# Designing a minibinder for an NADP-dependent oxidoreductase domain-containing protein

Target, from a Deltaproteobacteria bacterium: MYGKPNREKETFDAVIHALKTGYRHIDTAEMYGNEKDVGRAVIDSGLAREEIFITTKLWDSGLGYDHALNSFDASLRKLDLEYVDLYLIHWPGKGSRQEIWSALERIKTEGRCRQ

Starting binder: GLLIVDIEVGKYPFLAIFPKSMIEIAFYDIVRSVIRVLRIEGEEEEEEEYVYVFVRAASEDDEDEEEREFAREIKRELNNYLHQ

A model of the two together, with the target as the first chain:
Amino acid sequence: MYGKPNREKETFDAVIHALKTGYRHIDTAEMYGNEKDVGRAVIDSGLAREEIFITTKLWDSGLGYDHALNSFDASLRKLDLEYVDLYLIHWPGKGSRQEIWSALERIKTEGRCRQ
Amino acid sequence: GLLIVDIEVGKYPFLAIFPKSMIEIAFYDIVRSVIRVLRIEGEEEEEEEYVYVFVRAASEDDEDEEEREFAREIKRELNNYLHQ
């Protein structure tokens, strides 16, 4: 009998089950605290990476352009994936629209976010 | 616990998983995420799109009113997007 929180196992189990039943779009975020478990499920699914569309999100874009880039790298490390398909910047931030578009454009140019 | 949200818009099934304590934040994130994916993959669709939303707790199968209302609100927002 284990007394650990169930959240990590629940995320892994839910994503694995969804992938096995035909879901191909998985939504997560930095703030949800479950990127590591999502990534493990994607890898353990046995599906080809290009078959799965992964979205993750930056929590606070108001901390600047460099923060967005560093947070993205951290998200990829937690997911243990070479890229994500979509990266969104969550708004309650202080950043301008121009800063946000620049961050998205830079991440796409780096080839680690396809959209 | 965790909530599991199954969303289908036409032929596009989406899965979102988040802690129930974050339900208000997740609402806006999920709607925005689905809309962005639909714009990326479904922008040429001319046919009517159906929206199905189902929400459940990961550790129990019983629904509660908050979960049902969350599903209705997501469905409403996605339908509003599709019909503008």
């Amino acid at each position: 009998m284990y007394g650990k929180p169930n959240r990590e196992k629940e995320t892994f189990d839910a994503v694995i089950h969804a992938l096995k039943t035909g879901y191909r779009h998985i939504d997560t975020a930095e703030m949800y605290g479950n990127e590591k478990d999502v990534g493990r499920a994607v890898i353990d699914s046995g599906l080809a990476r290009e078959e799965i569309f992964i979205t993750t999100k930056l929590w606070d874009s108001g901390l600047g352009y460099d923060h967005a880039l560093n947070s993205f790298d951290a998200s990829l490390r937690k997911l243990d994936l070479e890229y994500v398909d979509l990266y969104l910047i969550h708004w309650p931030g202080k950043g301008s629209r121009q800063e946000i578009w620049s961050a998205l454009e830079r991440i796409k140019t780096e080839g680690r976010c396809r959209q | 616990g965790l909530l599991i949200v199954d969303i289908e818009v036409g032929k596009y099934p989406f899965l979102a998983i988040f802690p129930k304590s974050m339900i208000e934040i997740a609402f806006y994130d999920i709607v925005r995420s689905v809309i962005r994916v639909l714009r990326i993959e479904g922008e040429e669709e001319e046919e009517e799109e159906y929206v199905y939303v189902f929400v459940r707790a990961a550790s129990e199968d019983d629904e509660d009113e908050e979960e049902r209302e969350f599903a209705r609100e997501i469905k409403r927002e996605l339908n509003n997007y599709l019909h503008q």

All structures and binding effects described here are predictions; none were measured.

## Step 1

Q: The starting binder is the first template. If mutations I40V and E41D were made, would you expect a stronger or weaker binder?

A: Weaker, by prediction. In the binder's helix, I40 touches target Q115, while E41 hydrogen-bonds to target H25 and rests against target F53. The variant cannot be placed reliably. Shorter side chains may fall short of these partners, but neither mutation can be singled out. The template stays.

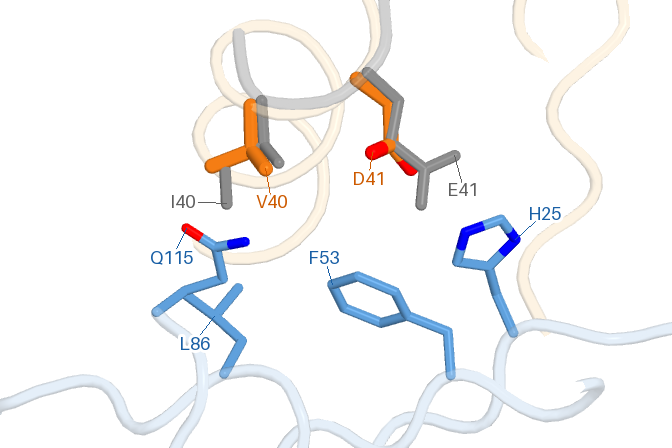
I40V and E41D near target H25, F53, L86 and Q115, with old side chains gray, new ones orange and target residues blue. Each close-up shows one of several predicted models, with close polar atoms joined by dashes; the discussion ignores those that don't recur across predictions.

## Step 2

Q: What happens to predicted binding in the R32Y variant?

A: It likely stays put. R32, in the binder's helix, hydrogen-bonds to the backbone of target I89, whereas tyrosine finds no lasting partner. That bond appears dispensable, though small contact shifts elsewhere may compensate. R32 is kept.

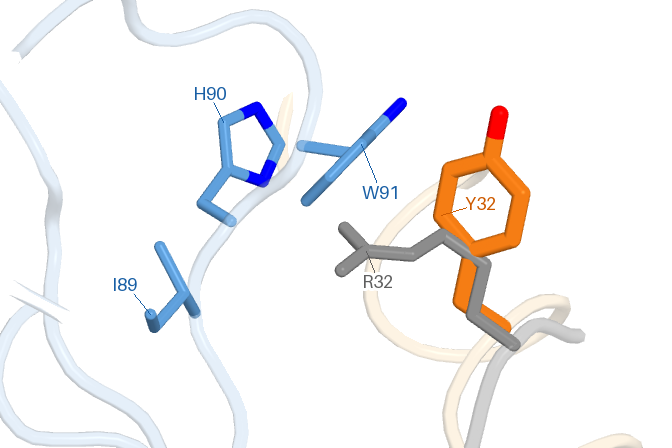
R32Y beside target I89, H90 and W91.

## Step 3

Q: Could you check whether L15D with E41N gives the target a stronger predicted partner than the template?

A: No, a far weaker one. L15, in the binder's second strand, nestles against target V15, A18, Y23 and I26, and its backbone pairs with target H25 and D27. The variant has no dependable pose. Burying a charge in that greasy patch is probably costly, but E41N may also disturb the bond to target H25. Both are discarded.

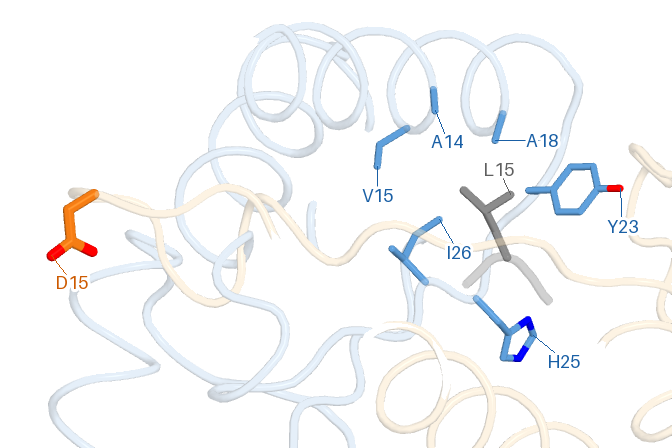
L15D, laid onto the template's pose, among target A14, V15, A18, Y23, H25 and I26.

## Step 4

Q: Is F14L likely to be harmful to binding?

A: Yes, likely harmful. F14, in the binder's second strand, lies against target H25, and with leucine the binding pose becomes uncertain. A flat aromatic ring may suit the histidine better than a branched chain. F14 remains.

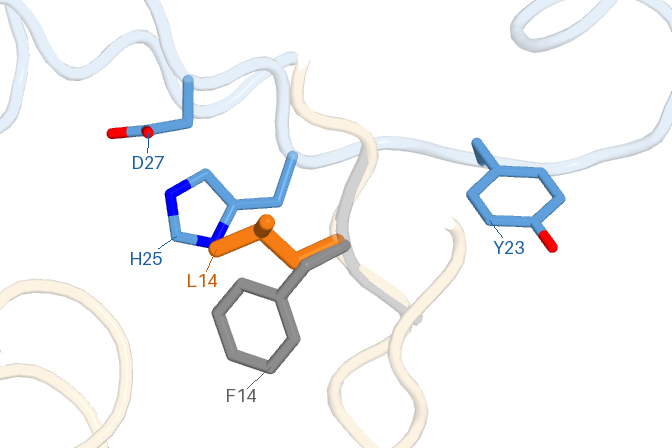
F14L near target Y23, H25 and D27.

## Step 5

Q: If D6E were made, would you expect a stronger or weaker binder?

A: Much stronger, by prediction. This position in the binder's first strand touches target Y23 before and after, and binder I40 gains contact with target F53. The longer side chain may sit more comfortably against the tyrosine, but the contacts hardly explain so large a gain. D6E joins the template.

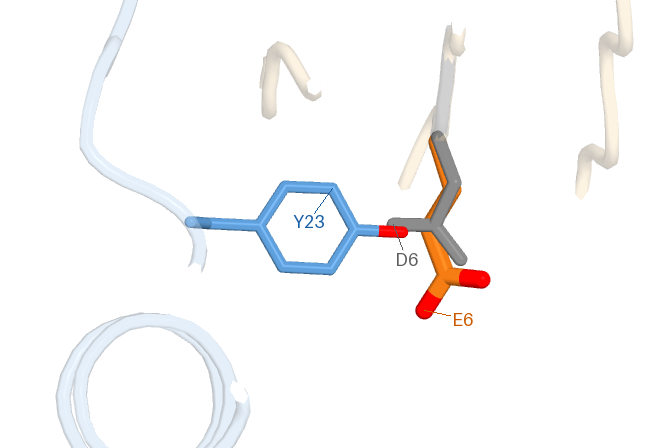
D6E beside target Y23.

## Step 6

Q: What happens to predicted binding in the P19L variant?

A: It likely goes down sharply. P19 ends the binder's second strand, against target R7 and Y32. With leucine, no convincing pose emerges. Proline's compact, rigid ring may both fit this spot and shape the turn toward the helix. P19 is retained.

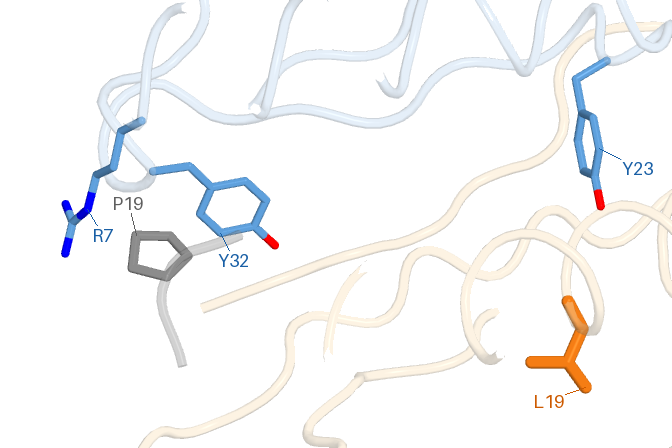
P19L, laid onto the template's pose, with target R7, Y23 and Y32.

## Step 7

Q: Does P13K give the target a stronger predicted partner than the template?

A: Yes, a far stronger one. Like the proline, K13 in the binder's second strand touches target Y23, but its backbone now pairs with target R24 and H25, where P13 bonded only to H25. Lysine has the backbone NH that proline lacks, which plausibly improves strand pairing. Binder E8 also gains a hydrogen bond to target Y23, although binder L2 and I17 lose some contacts. P13K is carried forward.

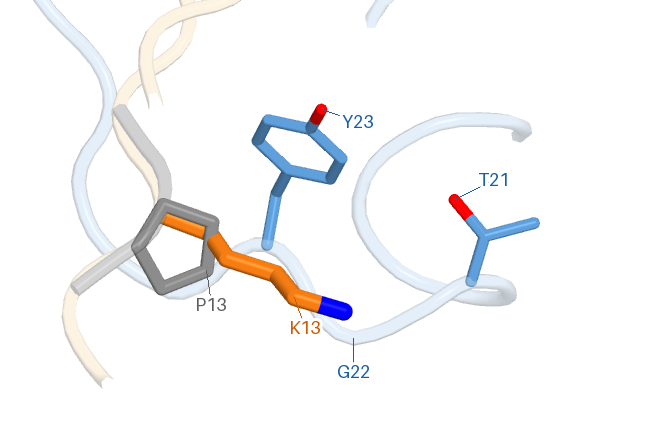
P13K near target T21, G22 and Y23.

## Step 8

Q: Is F18W likely to be harmful to binding?

A: Yes, likely very harmful. Either ring, projecting from the binder's second strand, meets target Y32, but binder I25 loses touch with target H90. The bulkier tryptophan may unsettle the neighboring helix, though the contacts say little about the size of the drop. The template is unchanged.

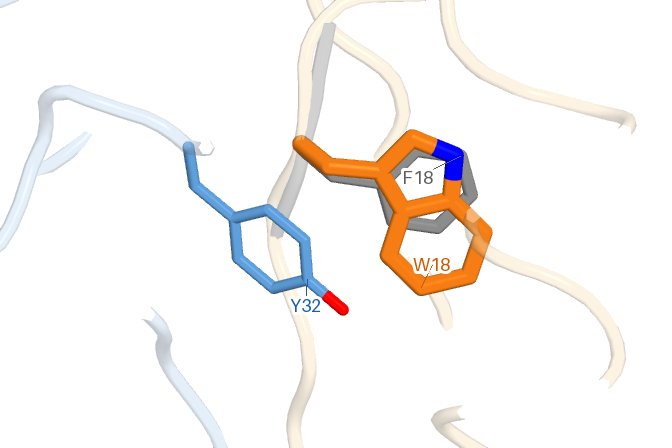
F18W against target Y32.

## Step 9

Q: If L15V were made, would you expect a stronger or weaker binder?

A: Neither; the prediction is comparable to before. The binder's valine no longer reaches target V15, but keeps the contacts with target A18 and I26 and the backbone pairing. A smaller hydrophobic residue that favors strands seems sufficient. L15 stays.

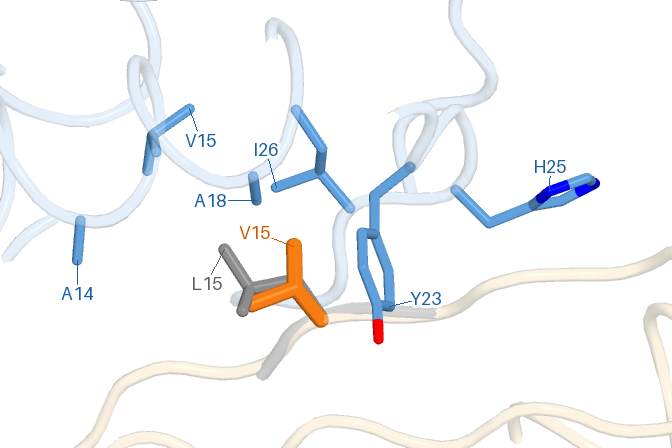
L15V among target A14, V15, A18, Y23, H25 and I26.

## Step 10

Q: What happens to predicted binding in the variant with S21E and I25E?

A: It likely goes up. In the binder's loop, S21 had no steady partner, while E21 forms a salt bridge with target R7. In the helix, E25 preserves isoleucine's contacts with target W59 and H90 and adds target M31. Binder K13 loses its bond to target R24. Charge pairing is a plausible benefit, but neither mutation is tested alone. Both enter the template.

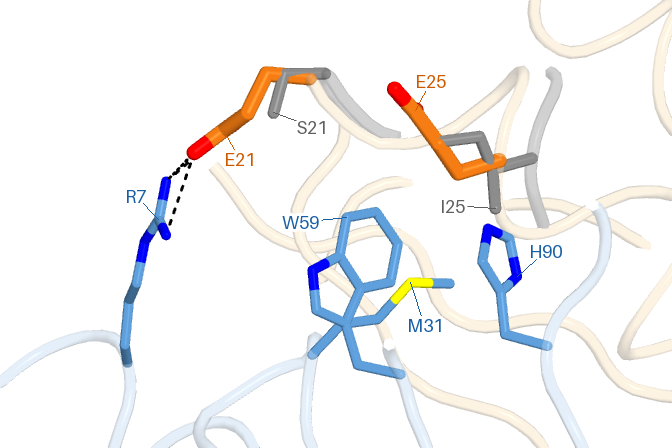
S21E and I25E with target R7, M31, W59 and H90.

## Step 11

Q: Do L15P and A16G give the target a stronger predicted partner than the template?

A: No, a far weaker one. Binder L15 pairs with the target's strand and binder A16 touches target D27, whereas the variant has no trustworthy placement. Proline removes a backbone hydrogen-bond donor and glycine adds flexibility, so either could undo the pairing. Neither is kept.

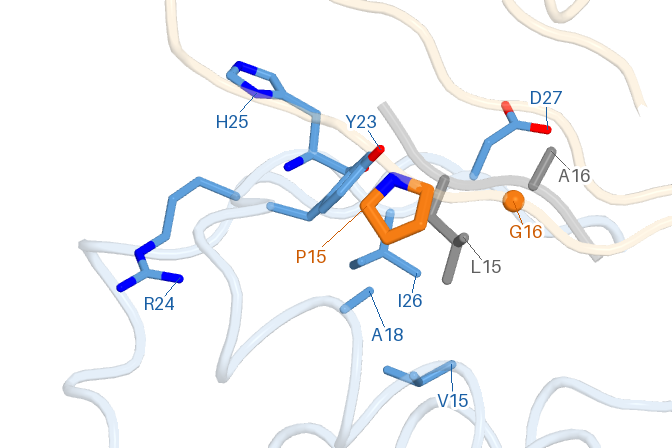
L15P and A16G, laid onto the template's pose, near target V15, A18 and Y23 through D27.

## Step 12

Q: Is R36E likely to be harmful to binding?

A: Yes, likely harmful. R36 extends from the binder's helix across target L86 and L88, while glutamate only grazes L86. Arginine's long carbon stem probably covers these leucines better, with its charge held farther out. R36 remains.

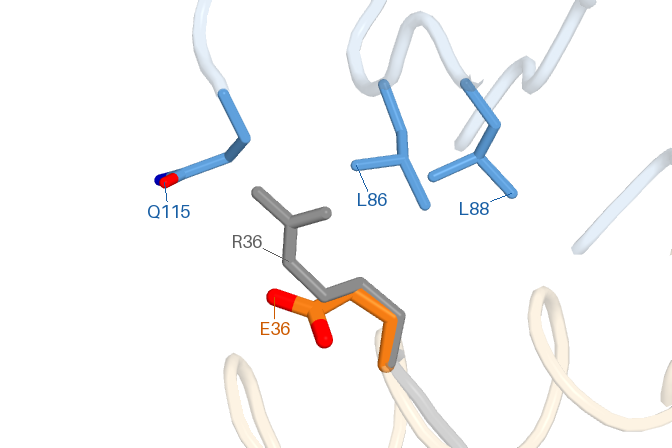
R36E near target L86, L88 and Q115.

## Step 13

Q: If F18R were made, would you expect a stronger or weaker binder?

A: Much weaker, by prediction. Arginine still touches target Y32, but binder E25 loses target M31 and W59, despite some gains elsewhere. As with tryptophan, contact with the tyrosine is not enough. Phenylalanine's size and nonpolar ring may help seat the helix. F18 stays.

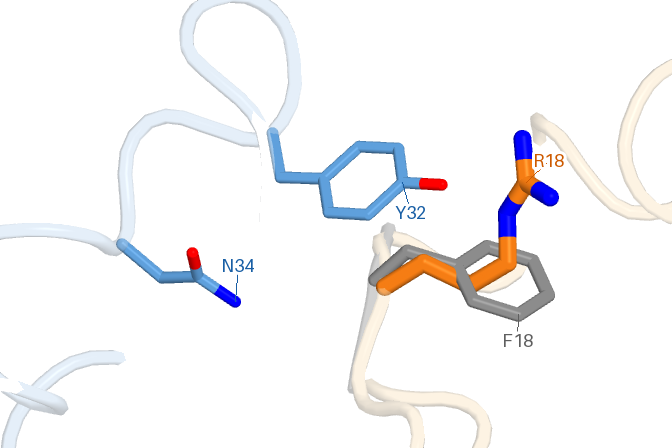
F18R beside target Y32 and N34.

## Step 14

Q: What happens to predicted binding in the variant with L15I and I17V?

A: It likely stays put. In the binder's second strand, I15 trades target V15 for target A14 and keeps its backbone pairing. V17, like isoleucine, touches target T11 and hydrogen-bonds through its backbone to target N34. These conservative hydrophobic swaps seem tolerated together, but are not adopted.

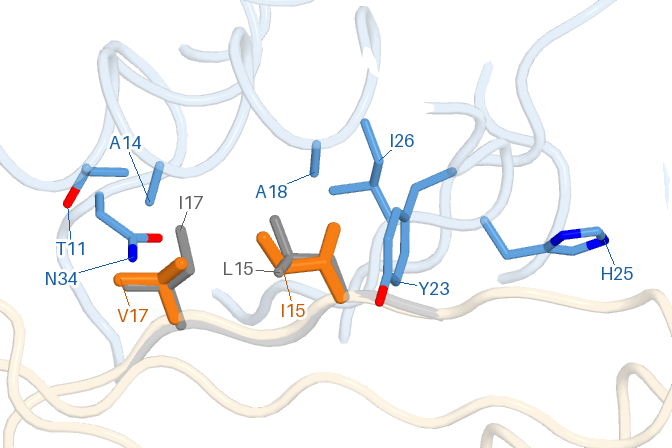
L15I and I17V among target T11, A14, A18, Y23, H25, I26 and N34.

## Step 15

Q: Does L2Y give the target a stronger predicted partner than the template?

A: No, a weaker one. L2, in the binder's first strand, leans on target R7. Tyrosine adds hydrogen bonds to that arginine and the backbone of target Y32, and touches target N34. However, binder E25 loses target M31 and H90, so accommodating the ring may cost more than the new bonds repay. L2 is retained.

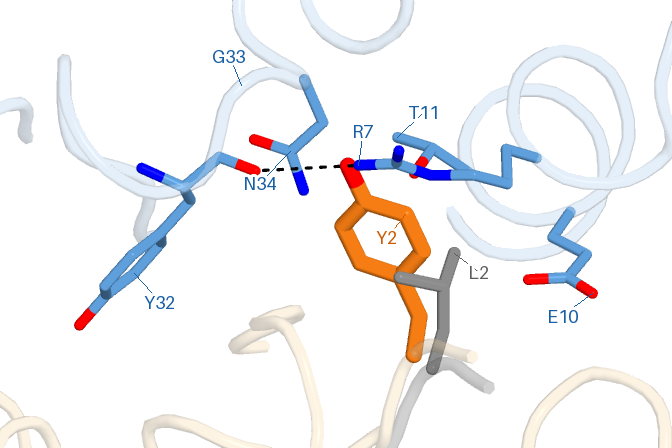
L2Y near target R7, E10, T11, Y32, G33 and N34.

## Step 16

Q: Are G1E and M22Y together likely to be harmful to binding?

A: No, likely neutral. The binder's first residue only brushes target R7 either way. In the binder's loop, Y22 keeps methionine's contact with target M31 but loses target Y32. These positions seem forgiving, unless the effects cancel. The template stands.

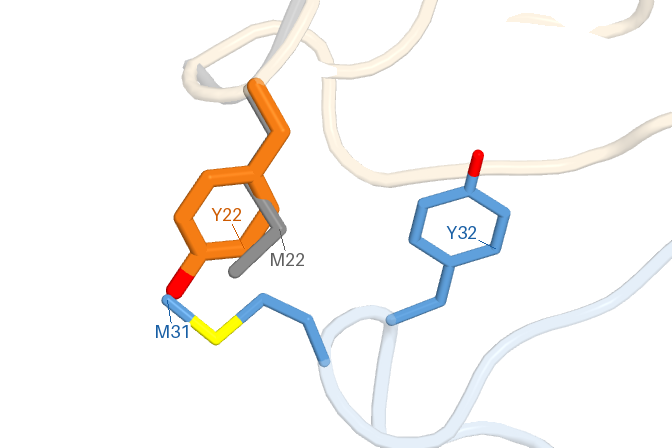
M22Y beside target M31 and Y32.

## Step 17

Q: If F18Y and V37I were made, would you expect a stronger or weaker binder?

A: Weaker, by prediction. Binder Y18 still meets target Y32, and I37 in the binder's helix touches target H25 and F53 as valine did. The contacts do not explain the loss. Earlier results make position 18 a suspect, but the extra bulk at 37 could also matter. Both are discarded.

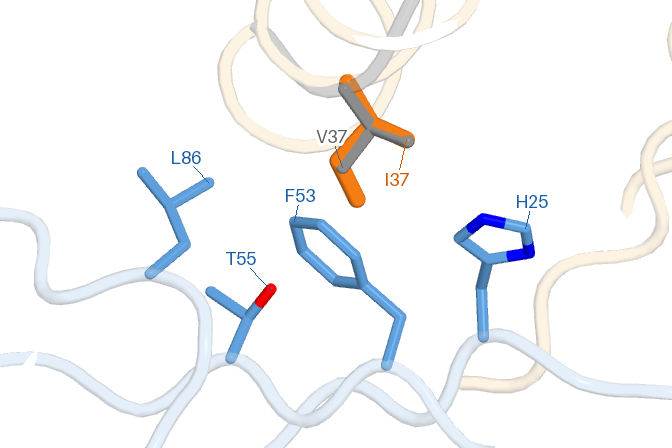
V37I near target H25, F53, T55 and L86.

## What this target wants

The best design carries D6E, P13K, S21E and I25E. It has a confidently modelled interface and is predicted to bind far better than the starting binder.

Final binder: GLLIVEIEVGKYKFLAIFPKEMIEEAFYDIVRSVIRVLRIEGEEEEEEEYVYVFVRAASEDDEDEEEREFAREIKRELNNYLHQ

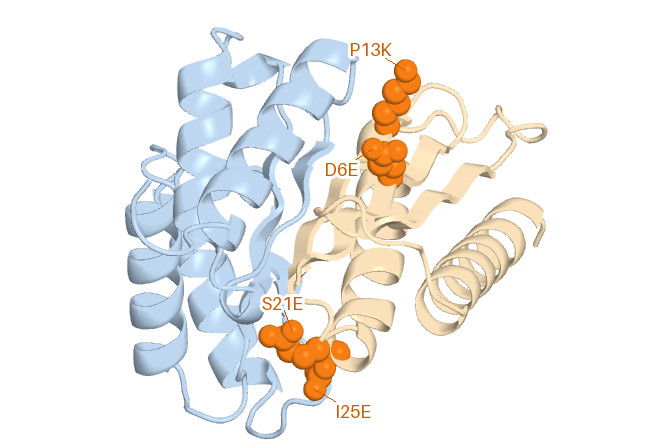
The final complex, with the target pale blue, the binder pale orange and side chains that differ from the start as orange spheres.

The predictions favor a binder strand that pairs with target H25 and D27. Along it, they favor lysine over proline at binder position 13, an aromatic ring at 14 against target H25, and leucine, valine or isoleucine at 15 against target A18 and I26. Binder F18 and P19 suit target Y32, and glutamate is preferred to aspartate at binder position 6, beside target Y23.

In the binder's loop and helix, the predictions favor E21 and E25 as a pair, the former facing target R7 and the latter target M31, W59 and H90. They also favor the long R36 over target L86 and L88, and keeping I40 and E41 near target F53. The hydrogen bond from binder R32 seems optional.

The predictions argue against replacing binder F18 or P19, placing tyrosine at 2 or glutamate at 36, and shortening 40 and 41 together. Charge, proline or glycine in the middle of the pairing strand also looks risky, although those mutations appear only in combinations.